Side-chain changes in an antibody Fv against a LytR/AlgR family regulator

A phenylalanine in a loop, within reach of both antibody chains, marked the site on the target, a LytR/AlgR family response regulator transcription factor from Chryseobacterium. All structures and binding changes described here were predicted by computation, and none was observed experimentally.

Target sequence: MNRKVFIQEIVYFESRGNDVKMVLASSESIISKSTITDVEALLSGKNFVRIHRSFIINAQFVTAFNSNEVLLGIHHIPVGRSYKNEFNAFVTRISKGSVN

Starting Fv: VH: QVQLQQSGGGSVKPGGSLKLSCSASGFTVSSYFMSWVRQTPEKRLEWVASMTLLGLTFYPDTVKGRFTISRDTVKNIVYLQMSSLRSEDTAMYYCVRSGISDAYWGQGTTVTVSS VL: DVLLTQTPLSLPVSLGEQASISCRSSQSLEDDNGNTLLEWYLQKPGQSPKLLIYKTSKRASGVPDRFSGSGSGTDFTLKISRVEAEDLGIYYCFQQTVLTSTFGGGTKLEIK

The two are predicted to dock like this:
């Protein structure tokens, strides 16, 4: 794949078996051969949060949330039971104000 | 209780500028999706600016480069800076806080752009 | 950009009648899990718009059960089973992508 994708265009990743679907802000989707765990490692230290076994979200696009789900505009992403700690850390960071 | 109190509207000539304010109480503006929506004299609703919880901003092409949404998290105010105003920008402007199952709209601020 | 087209533009009714308002999207509003985040707003005369329906079919707090929303994909409907005087006003459908938000053109519900 020769397509260049800027990280700030990416809204979320979804696991698709042995592939990962990458959803862009343009609504375009790109599928690549990778695991969601490898993607998570690659994105370490950025504004991406794994909130489900099948989903990594870009926190910059969050428009709403509750204890069970996160909205990224039209996209509804569930919070996995095993990912509550990561989600709670994200919620705490937002509640305490801006991050520079 | 959630309240959104708007101010800063008025009449200007084409090419002019205005800055609208939306003072929030009962919540912190950085914890919610905040947007500006205008209602034209024809009663069409048009989104004109939005800001995500972490401060990412979006605009429709009709106002991009002319309008800027911003916030002051200390004063708990959301702003809309409008520049290069045109007659088609004449509308009632609303500040909106959106959640999953609720939305709160300010009382509206009228902007009139005429010669 | 997502375009929402509402029909009819004006809907005259008698009190107690059923009303039905259509909203069509130029693109599917359904995510991969079948969720759809179409909303309906009501603006009563002299008031700001108020959220009526979220997630296509769920009533916001305080909204009477005579209001029901349905639809999927590109076609959505708001129904009012027995119109009351307080239901008069302009109804808008609404969607939010990541980049943009779009309202329908509005449907004015009014007395015959």
């Amino acid at each position: 794949m020769n397509r260049k994708v800027f990280i700030q265009e990416i809204v979320y990743f979804e696991s698709r078996g042995n592939d990962v679907k990458m959803v862009l802000a343009s609504s375009e989707s790109i599928i690549s051969k990778s695991t969601i765990t490898d993607v998570e490692a690659l994105l370490s230290g950025k504004n991406f949060v794994r909130i489900h076994r099948s989903f990594i979200i870009n926190a910059q696009f969050v428009t709403a949330f509750n204890s069970n789900e996160v909205l990224l505009g039209i996209h509804h992403i569930p919070v996995g039971r095993s990912y509550k700690n990561e989600f709670n850390a994200f919620v705490t960071r937002i509640s305490k104000g801006s991050v520079n | 209780q959630v309240q959104l109190q708007q101010s800063g509207g008025g009449s200007v000539k084409p090419g002019g500028s205005l800055k609208l304010s939306c003072s929030a109480s009962g919540f912190t503006v950085s914890s919610y999706f905040m947007s500006w929506v205008r209602q034209t004299p024809e009663k069409r609703l048009e989104w004109v600016a939005s800001m995500t919880l972490l401060g990412l901003t979006f605009y429709p092409d009709t106002v991009k480069g002319r309008f800027t949404i911003s916030r002051d998290t200390v004063k708990n105010i959301v702003y809309l800076q409008m520049s290069s105003l045109r007659s088609e920008d004449t509308a009632m402007y609303y500040c909106v806080r959106s959640g999953i199952s609720d939305a709160y709209w300010g009382q509206g601020t009228t902007v009139t752009v005429s010669s | 950009d997502v375009l929402l087209t509402q029909t009819p533009l004006s809907l005259p009714v008698s009190l107690g009648e059923q009303a039905s308002i259509s909203c069509r999207s130029s693109q599917s509003l359904e995510d991969d899990n079948g969720n759809t985040l179409l909303e309906w707003y009501l603006q009563k005369p002299g008031q700001s718009p108020k959220l009526l329906i979220y997630k296509t079919s769920k009533r916001a707090s305080g909204v009477p059960d005579r209001f029901s929303g349905s639809g999927s994909g590109t076609d959505f409907t708001l129904k009012i089973s027995r119109v009351e005087a307080e239901d008069l006003g302009i109804y808008y459908c609404f969607q939010q992508t990541v980049l943009t938000s779009t309202f329908g053109g509005g449907t004015k519900l009014e007395i015959k």

Heavy- and light-chain residues carry the prefixes H: and L:, and unprefixed residues, such as that phenylalanine, Phe61, belong to the target. Numbering is sequential along each chain and follows no antibody scheme. Each candidate was made from the best design so far, called the parent, and replaced it only if predicted to bind better.

1. With L:Asp32→Glu in CDR-L1, predicted binding stayed about level. Both acids formed a salt bridge with Lys21, and the longer glutamate also approached the like-charged Glu14, so its extra reach brought no evident benefit.

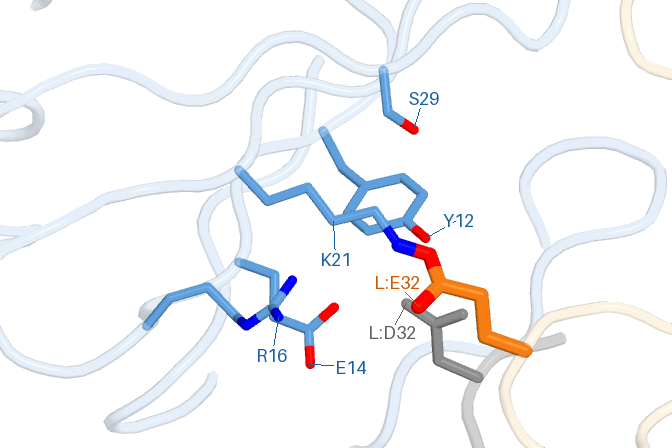
L:Asp32→Glu near Tyr12, Glu14, Arg16 and Lys21, with the old side chain gray, the new one orange and target residues blue. Dashes in these pictures mark polar contacts in a single prediction; some don't hold up in repeat predictions, and the text doesn't count them.

2. For H:Phe33→Tyr in CDR-H1, modelled binding improved. Either ring rested against Thr63, and the added hydroxyl had no identified partner. Hydrogen bonds from H:Leu53 to Val62 and from L:Asn35 to His76 disappeared, so the contacts did not explain the gain. This candidate became the parent.

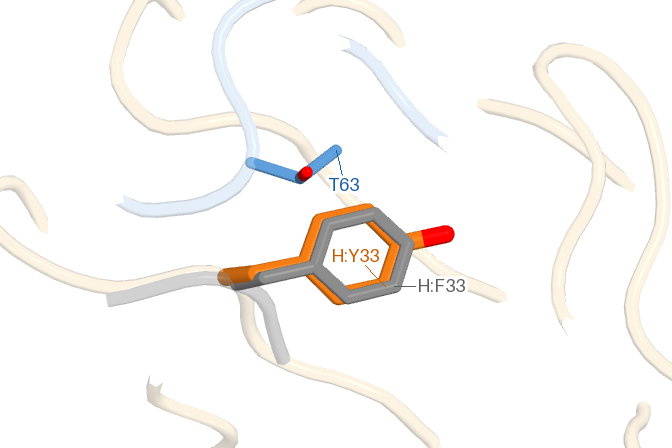
H:Phe33→Tyr beside Thr63.

3. Swapped into the parent, H:Gly99→Lys in CDR-H3 severely impaired predicted binding. Both residues only grazed Ala64, leaving the loss unexplained by contacts. The loop may have needed glycine's small size or backbone freedom.

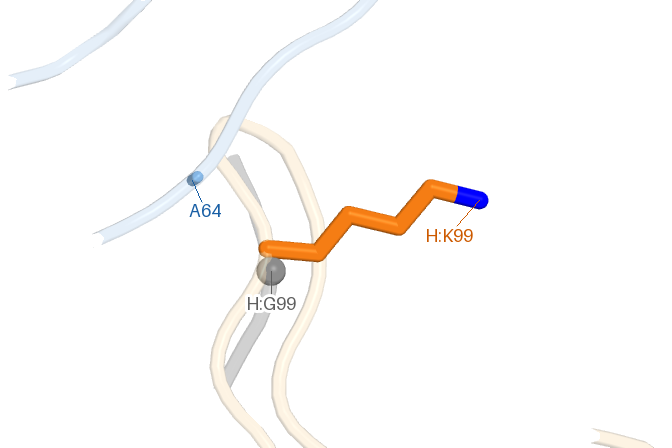
H:Gly99→Lys beside Ala64.

4. The expected effect of H:Thr52→Tyr in CDR-H2 was weaker binding. Threonine had hydrogen-bonded to the Gln60 backbone and touched Phe61. Tyrosine lay along Gln60 through Thr63 without that bond, while L:Leu37 lost Leu71 and L:Gln96 lost its backbone bond to Ile74. The bulky ring may have displaced the Fv.

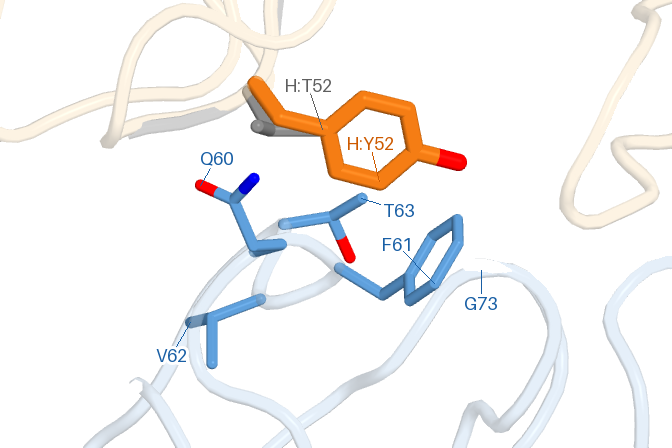
H:Thr52→Tyr with Gln60, Phe61, Val62 and Thr63.

5. With H:Leu53→Met + L:Leu37→Ala + L:Val98→Ile + L:Leu99→Arg, computed binding went up. In CDR-H2, methionine kept the hydrophobic contacts with Val62, Phe65 and Ile94 but left Thr63. In CDR-L3, isoleucine held Val11 and Phe61 and exchanged Ala25 for Leu72, while arginine merely brushed Ala25, where leucine had packed. The alanine in CDR-L1 gave up Leu71 and Ile74. Elsewhere, H:Ser31 gained a hydrogen bond to Ser95, and H:Thr52 and H:Phe58 lost Phe61. A better hydrophobic fit may have outweighed the losses, but no single change could be credited. All four were carried forward.

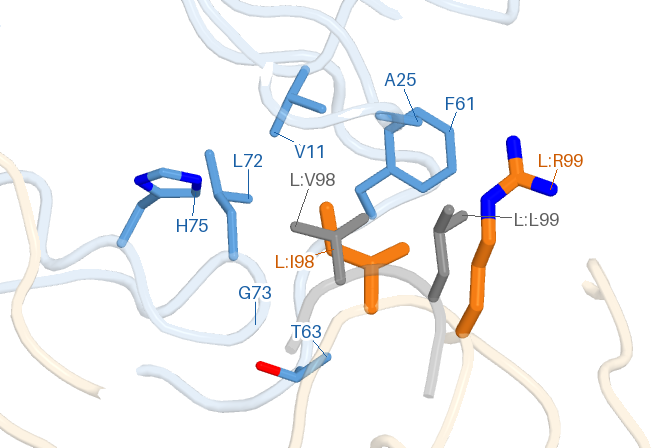
L:Val98→Ile + L:Leu99→Arg with Val11, Ala25, Phe61 and Leu72.

6. In the case of H:Leu54→Asn in CDR-H2, predicted binding suffered. Leucine had nestled among Asn47, Ala59, Gln60 and Ile94. Asparagine hydrogen-bonded to Asn47 and retained Gln60 but lost both nonpolar partners, and H:Thr52 lost its bond to Gln60. The new hydrogen bond apparently did not repay these losses.

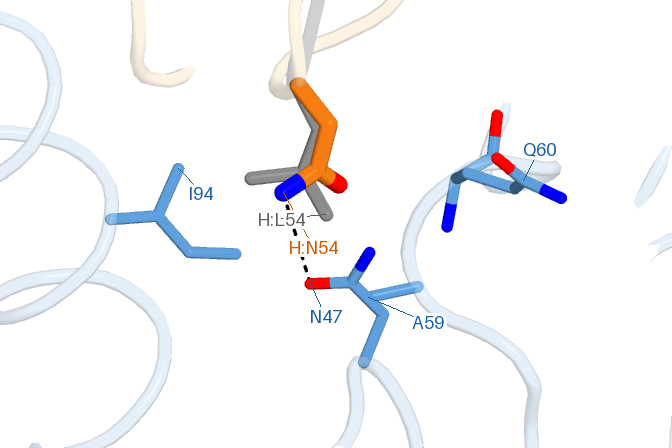
H:Leu54→Asn among Asn47, Ala59, Gln60 and Ile94.

7. Introduced into the parent, L:Arg99→Lys left modelled binding essentially unaltered. Both cationic side chains only skimmed Ala25, consistent with a peripheral position in CDR-L3.

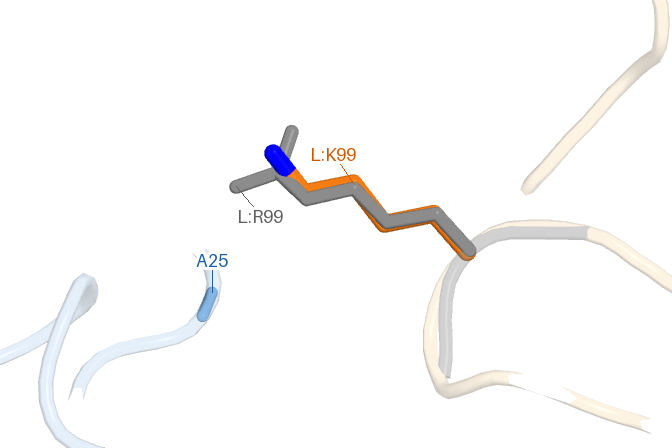
L:Arg99→Lys beside Ala25.

8. The predicted effect of H:Ser31→Phe + H:Leu56→Asn + L:Ala37→Gln + L:Ile98→His was much weaker binding. Phenylalanine replaced the hydrogen bond to Ser95 with packing along Val91, Thr92 and Ser95. Asparagine nearly lost Gln60, which H:Thr52 also released. Histidine kept Phe61 but traded Val11 and Leu72 for Ala25, while glutamine gained a hydrogen bond to His76. Polar groups at packing positions were a plausible cause, though no change was tested alone.

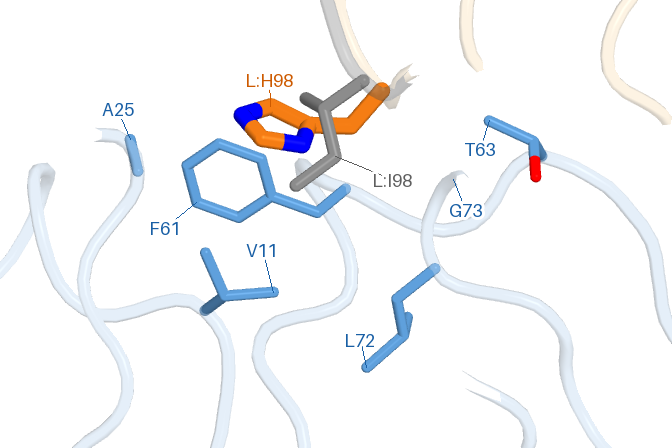
L:Ile98→His with Val11, Ala25, Phe61 and Leu72.

9. With L:Asp32→Glu, now in the newer parent, predicted binding stayed put. Glutamate kept the Lys21 salt bridge and added one with Arg16, but lost aspartate's hydrogen bond to Tyr12 and remained near Glu14. Gain and loss may have cancelled.

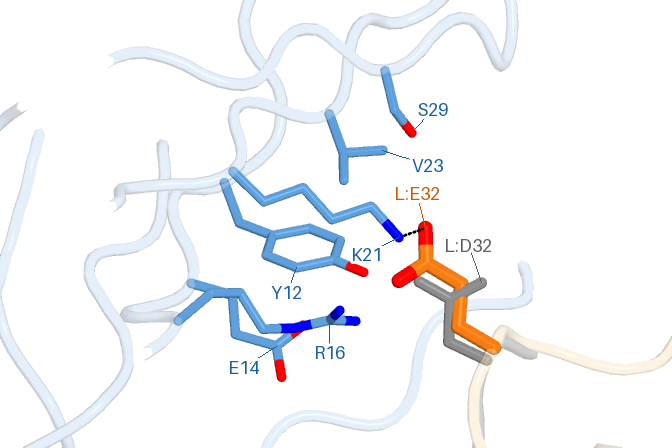
L:Asp32→Glu with Tyr12, Glu14, Arg16 and Lys21.

10. For H:Tyr33→Asn + H:Leu54→Arg + L:Asp31→Asn + L:Ile98→Tyr, computed binding suffered greatly. The Fv could not be placed reliably, so its new contacts were unknown. In the parent, H:Tyr33 had covered Thr63, L:Asp31 had hydrogen-bonded to His76, and the two aliphatic residues had occupied patches at Ile94 and Val11. Disturbing these together probably cost too much, though no individual cause could be assigned.

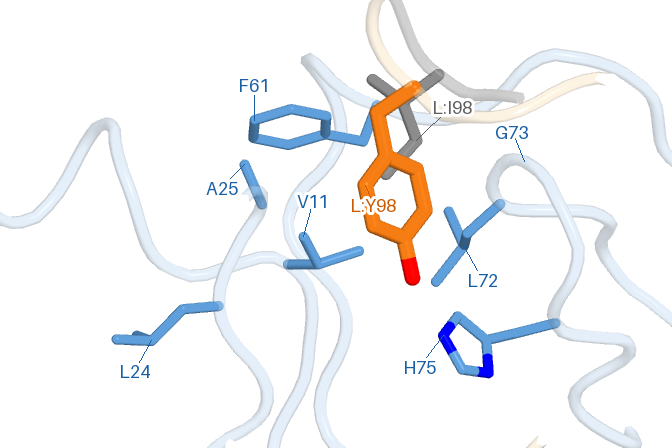
L:Ile98→Tyr with Val11, Ala25, Phe61 and Leu72.

11. Placed in the parent, H:Leu56→Thr in CDR-H2 did not appreciably alter predicted binding. Packing against Gln60 gave way to a hydrogen bond with it, an apparently even trade on a residue offering both methylene groups and an amide.

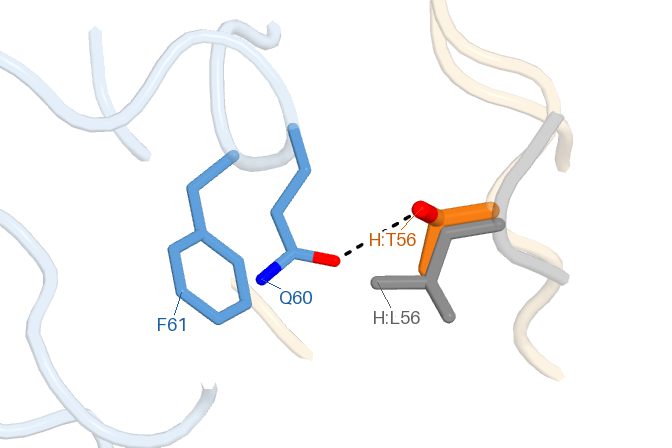
H:Leu56→Thr beside Gln60 and Phe61.

12. The expected effect of L:Asp31→Gln in CDR-L1 was that binding weakened. Glutamine kept the hydrogen bond to the His76 backbone and reached Ile74, but lost the bond to the histidine side chain. Among other shifts, L:Gln96 regained its Ile74 bond, whereas L:Asp32 lost Tyr12 and H:Ile100 lost Leu71. A short carboxylate seemed better matched to His76.

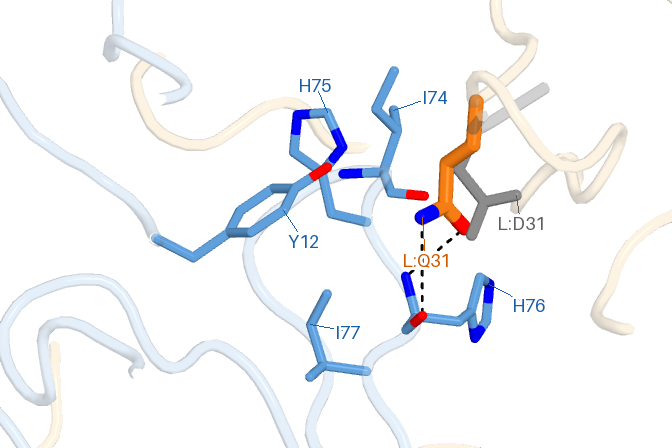
L:Asp31→Gln with Ile74, His75 and His76.

13. With H:Met53→Tyr + H:Leu56→Glu + H:Ser98→Met + H:Ile100→Lys, modelled binding fell sharply, and no dependable arrangement of the complex emerged. In the parent's CDR-H3, H:Ile100 had lain across Ala64, Phe65, Asn66, Glu69 and Leu71, while H:Ser98 had scarcely met the target. Burying a charge on those strands, or crowding the Val62 and Ile94 patch with tyrosine, could have been costly, but the four changes were not separated.

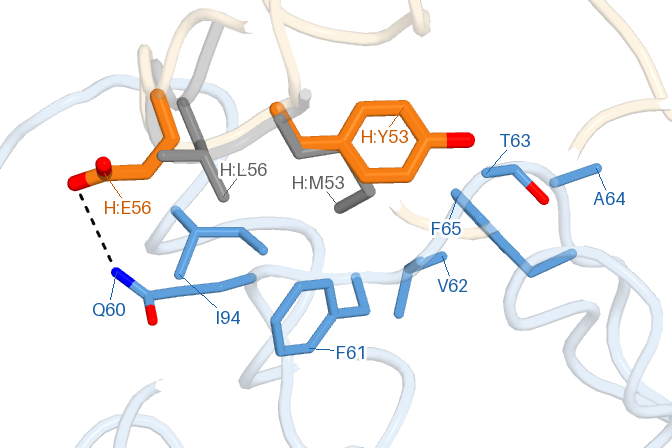
H:Met53→Tyr + H:Leu56→Glu with Gln60, Phe61, Val62, Phe65 and Ile94.

14. As for H:Gly99→Ile, predicted binding suffered. Contact with Ala64 stayed marginal and L:Lys55 gained packing with His76, neither of which explained the decline. Since both a charged and a hydrophobic replacement had fared worse, size or backbone geometry seemed the likelier constraint.

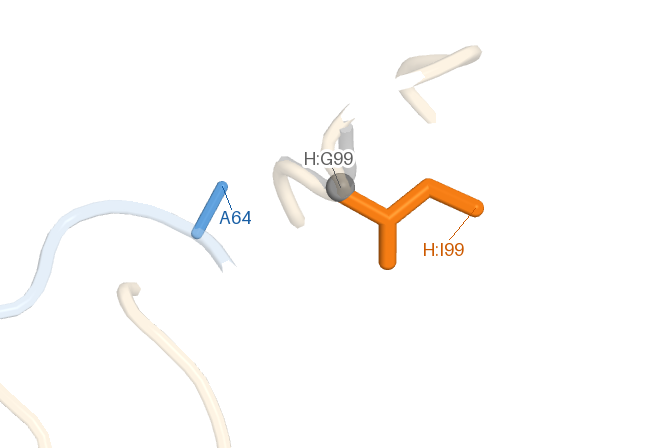
H:Gly99→Ile beside Ala64.

15. Swapped into the parent, H:Ser31→Gln in CDR-H1 left computed binding about the same. Glutamine preserved the hydrogen bond to Ser95, added one to the Val91 backbone and packed against both, while H:Arg71 bonded to the target's Ser98. These polar contacts may have repaid only the cost of displacing water and ordering long side chains.

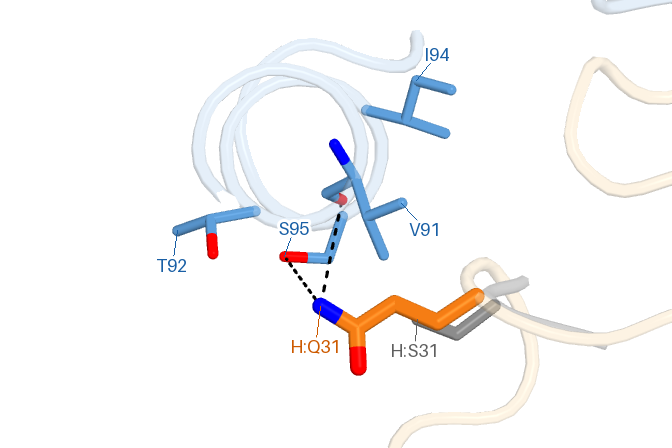
H:Ser31→Gln with Val91, Thr92, Ile94 and Ser95.

16. The predicted effect of H:Leu54→Asp was weaker binding. Like asparagine, aspartate hydrogen-bonded to Asn47 and kept Gln60 while losing Ala59 and Ile94. The shared outcome pointed to lost nonpolar packing more than to charge.

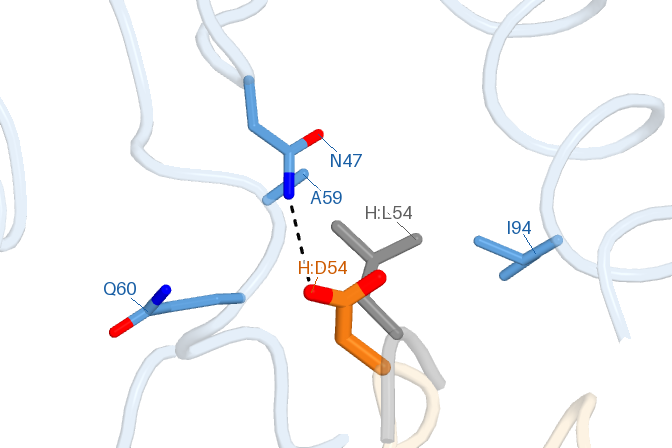
H:Leu54→Asp among Asn47, Ala59, Gln60 and Ile94.

17. With L:Thr97→Gln in CDR-L3, predicted binding went up. Both residues made only glancing contact with Thr63, Gly73 and Ile74. However, H:Phe58 regained Phe61, L:Ile98 reached Gly73, and the framework residue H:Thr73 hydrogen-bonded to the backbone of the target's Ser98. The benefit was probably indirect, through a reseating of the Fv. This candidate became the parent.

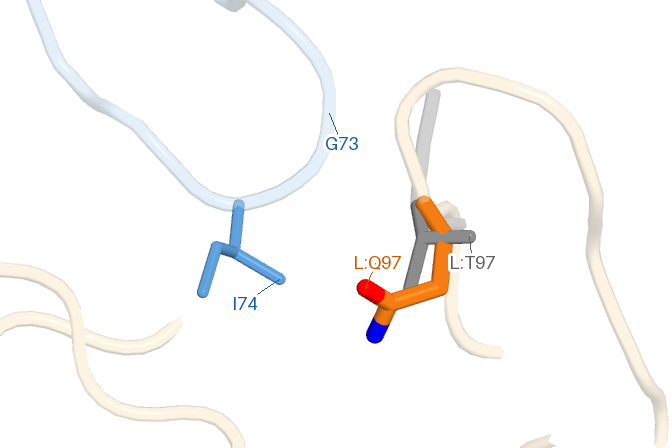
L:Thr97→Gln beside Gly73 and Ile74.

18. For H:Leu56→Lys, modelled binding was essentially unaffected. Lysine lay against Gln60 and Phe61 as leucine had, presumably using its hydrocarbon stem. The parent was retained.

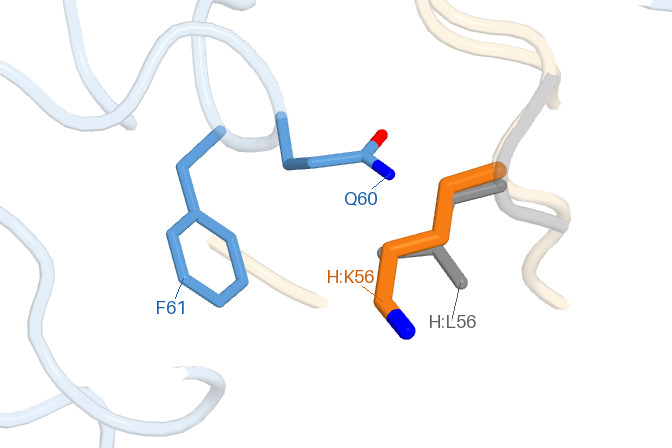
H:Leu56→Lys beside Gln60 and Phe61.

Candidate 17 was the best design overall, with a confidently modelled interface and far better predicted binding than the starting Fv. It carried H:Phe33→Tyr + H:Leu53→Met + L:Leu37→Ala + L:Thr97→Gln + L:Val98→Ile + L:Leu99→Arg.

Final Fv: VH: QVQLQQSGGGSVKPGGSLKLSCSASGFTVSSYYMSWVRQTPEKRLEWVASMTMLGLTFYPDTVKGRFTISRDTVKNIVYLQMSSLRSEDTAMYYCVRSGISDAYWGQGTTVTVSS VL: DVLLTQTPLSLPVSLGEQASISCRSSQSLEDDNGNTALEWYLQKPGQSPKLLIYKTSKRASGVPDRFSGSGSGTDFTLKISRVEAEDLGIYYCFQQQIRTSTFGGGTKLEIK

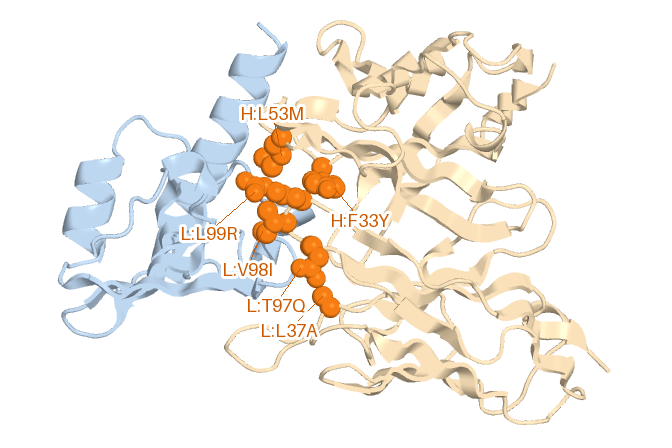
The final complex, with the target pale blue, the Fv pale orange and side chains that differ from the start as orange spheres.

The predictions favored nonpolar side chains at the main packing positions: H:Met53 against Val62, Phe65 and Ile94, H:Leu54 against Ala59 and Ile94, H:Ile100 across Ala64, Phe65 and Leu71, and L:Ile98 against Val11, Phe61 and Leu72. Of these, only H:Leu54 was varied alone. Around them, the favored residues were H:Tyr33 on Thr63, the compact hydrogen-bonding H:Thr52 and L:Asp31 at Gln60 and His76, and H:Gly99 and L:Gln97, which hardly contacted the target. Either acid served at L:32 opposite Lys21, while H:31, H:56 and L:99 tolerated the single changes tried. The predictions argued against enlarging H:Gly99, placing a bulky ring at H:52, replacing L:Asp31 with a longer amide, or trading the hydrophobic packing of H:Leu54 for a hydrogen bond.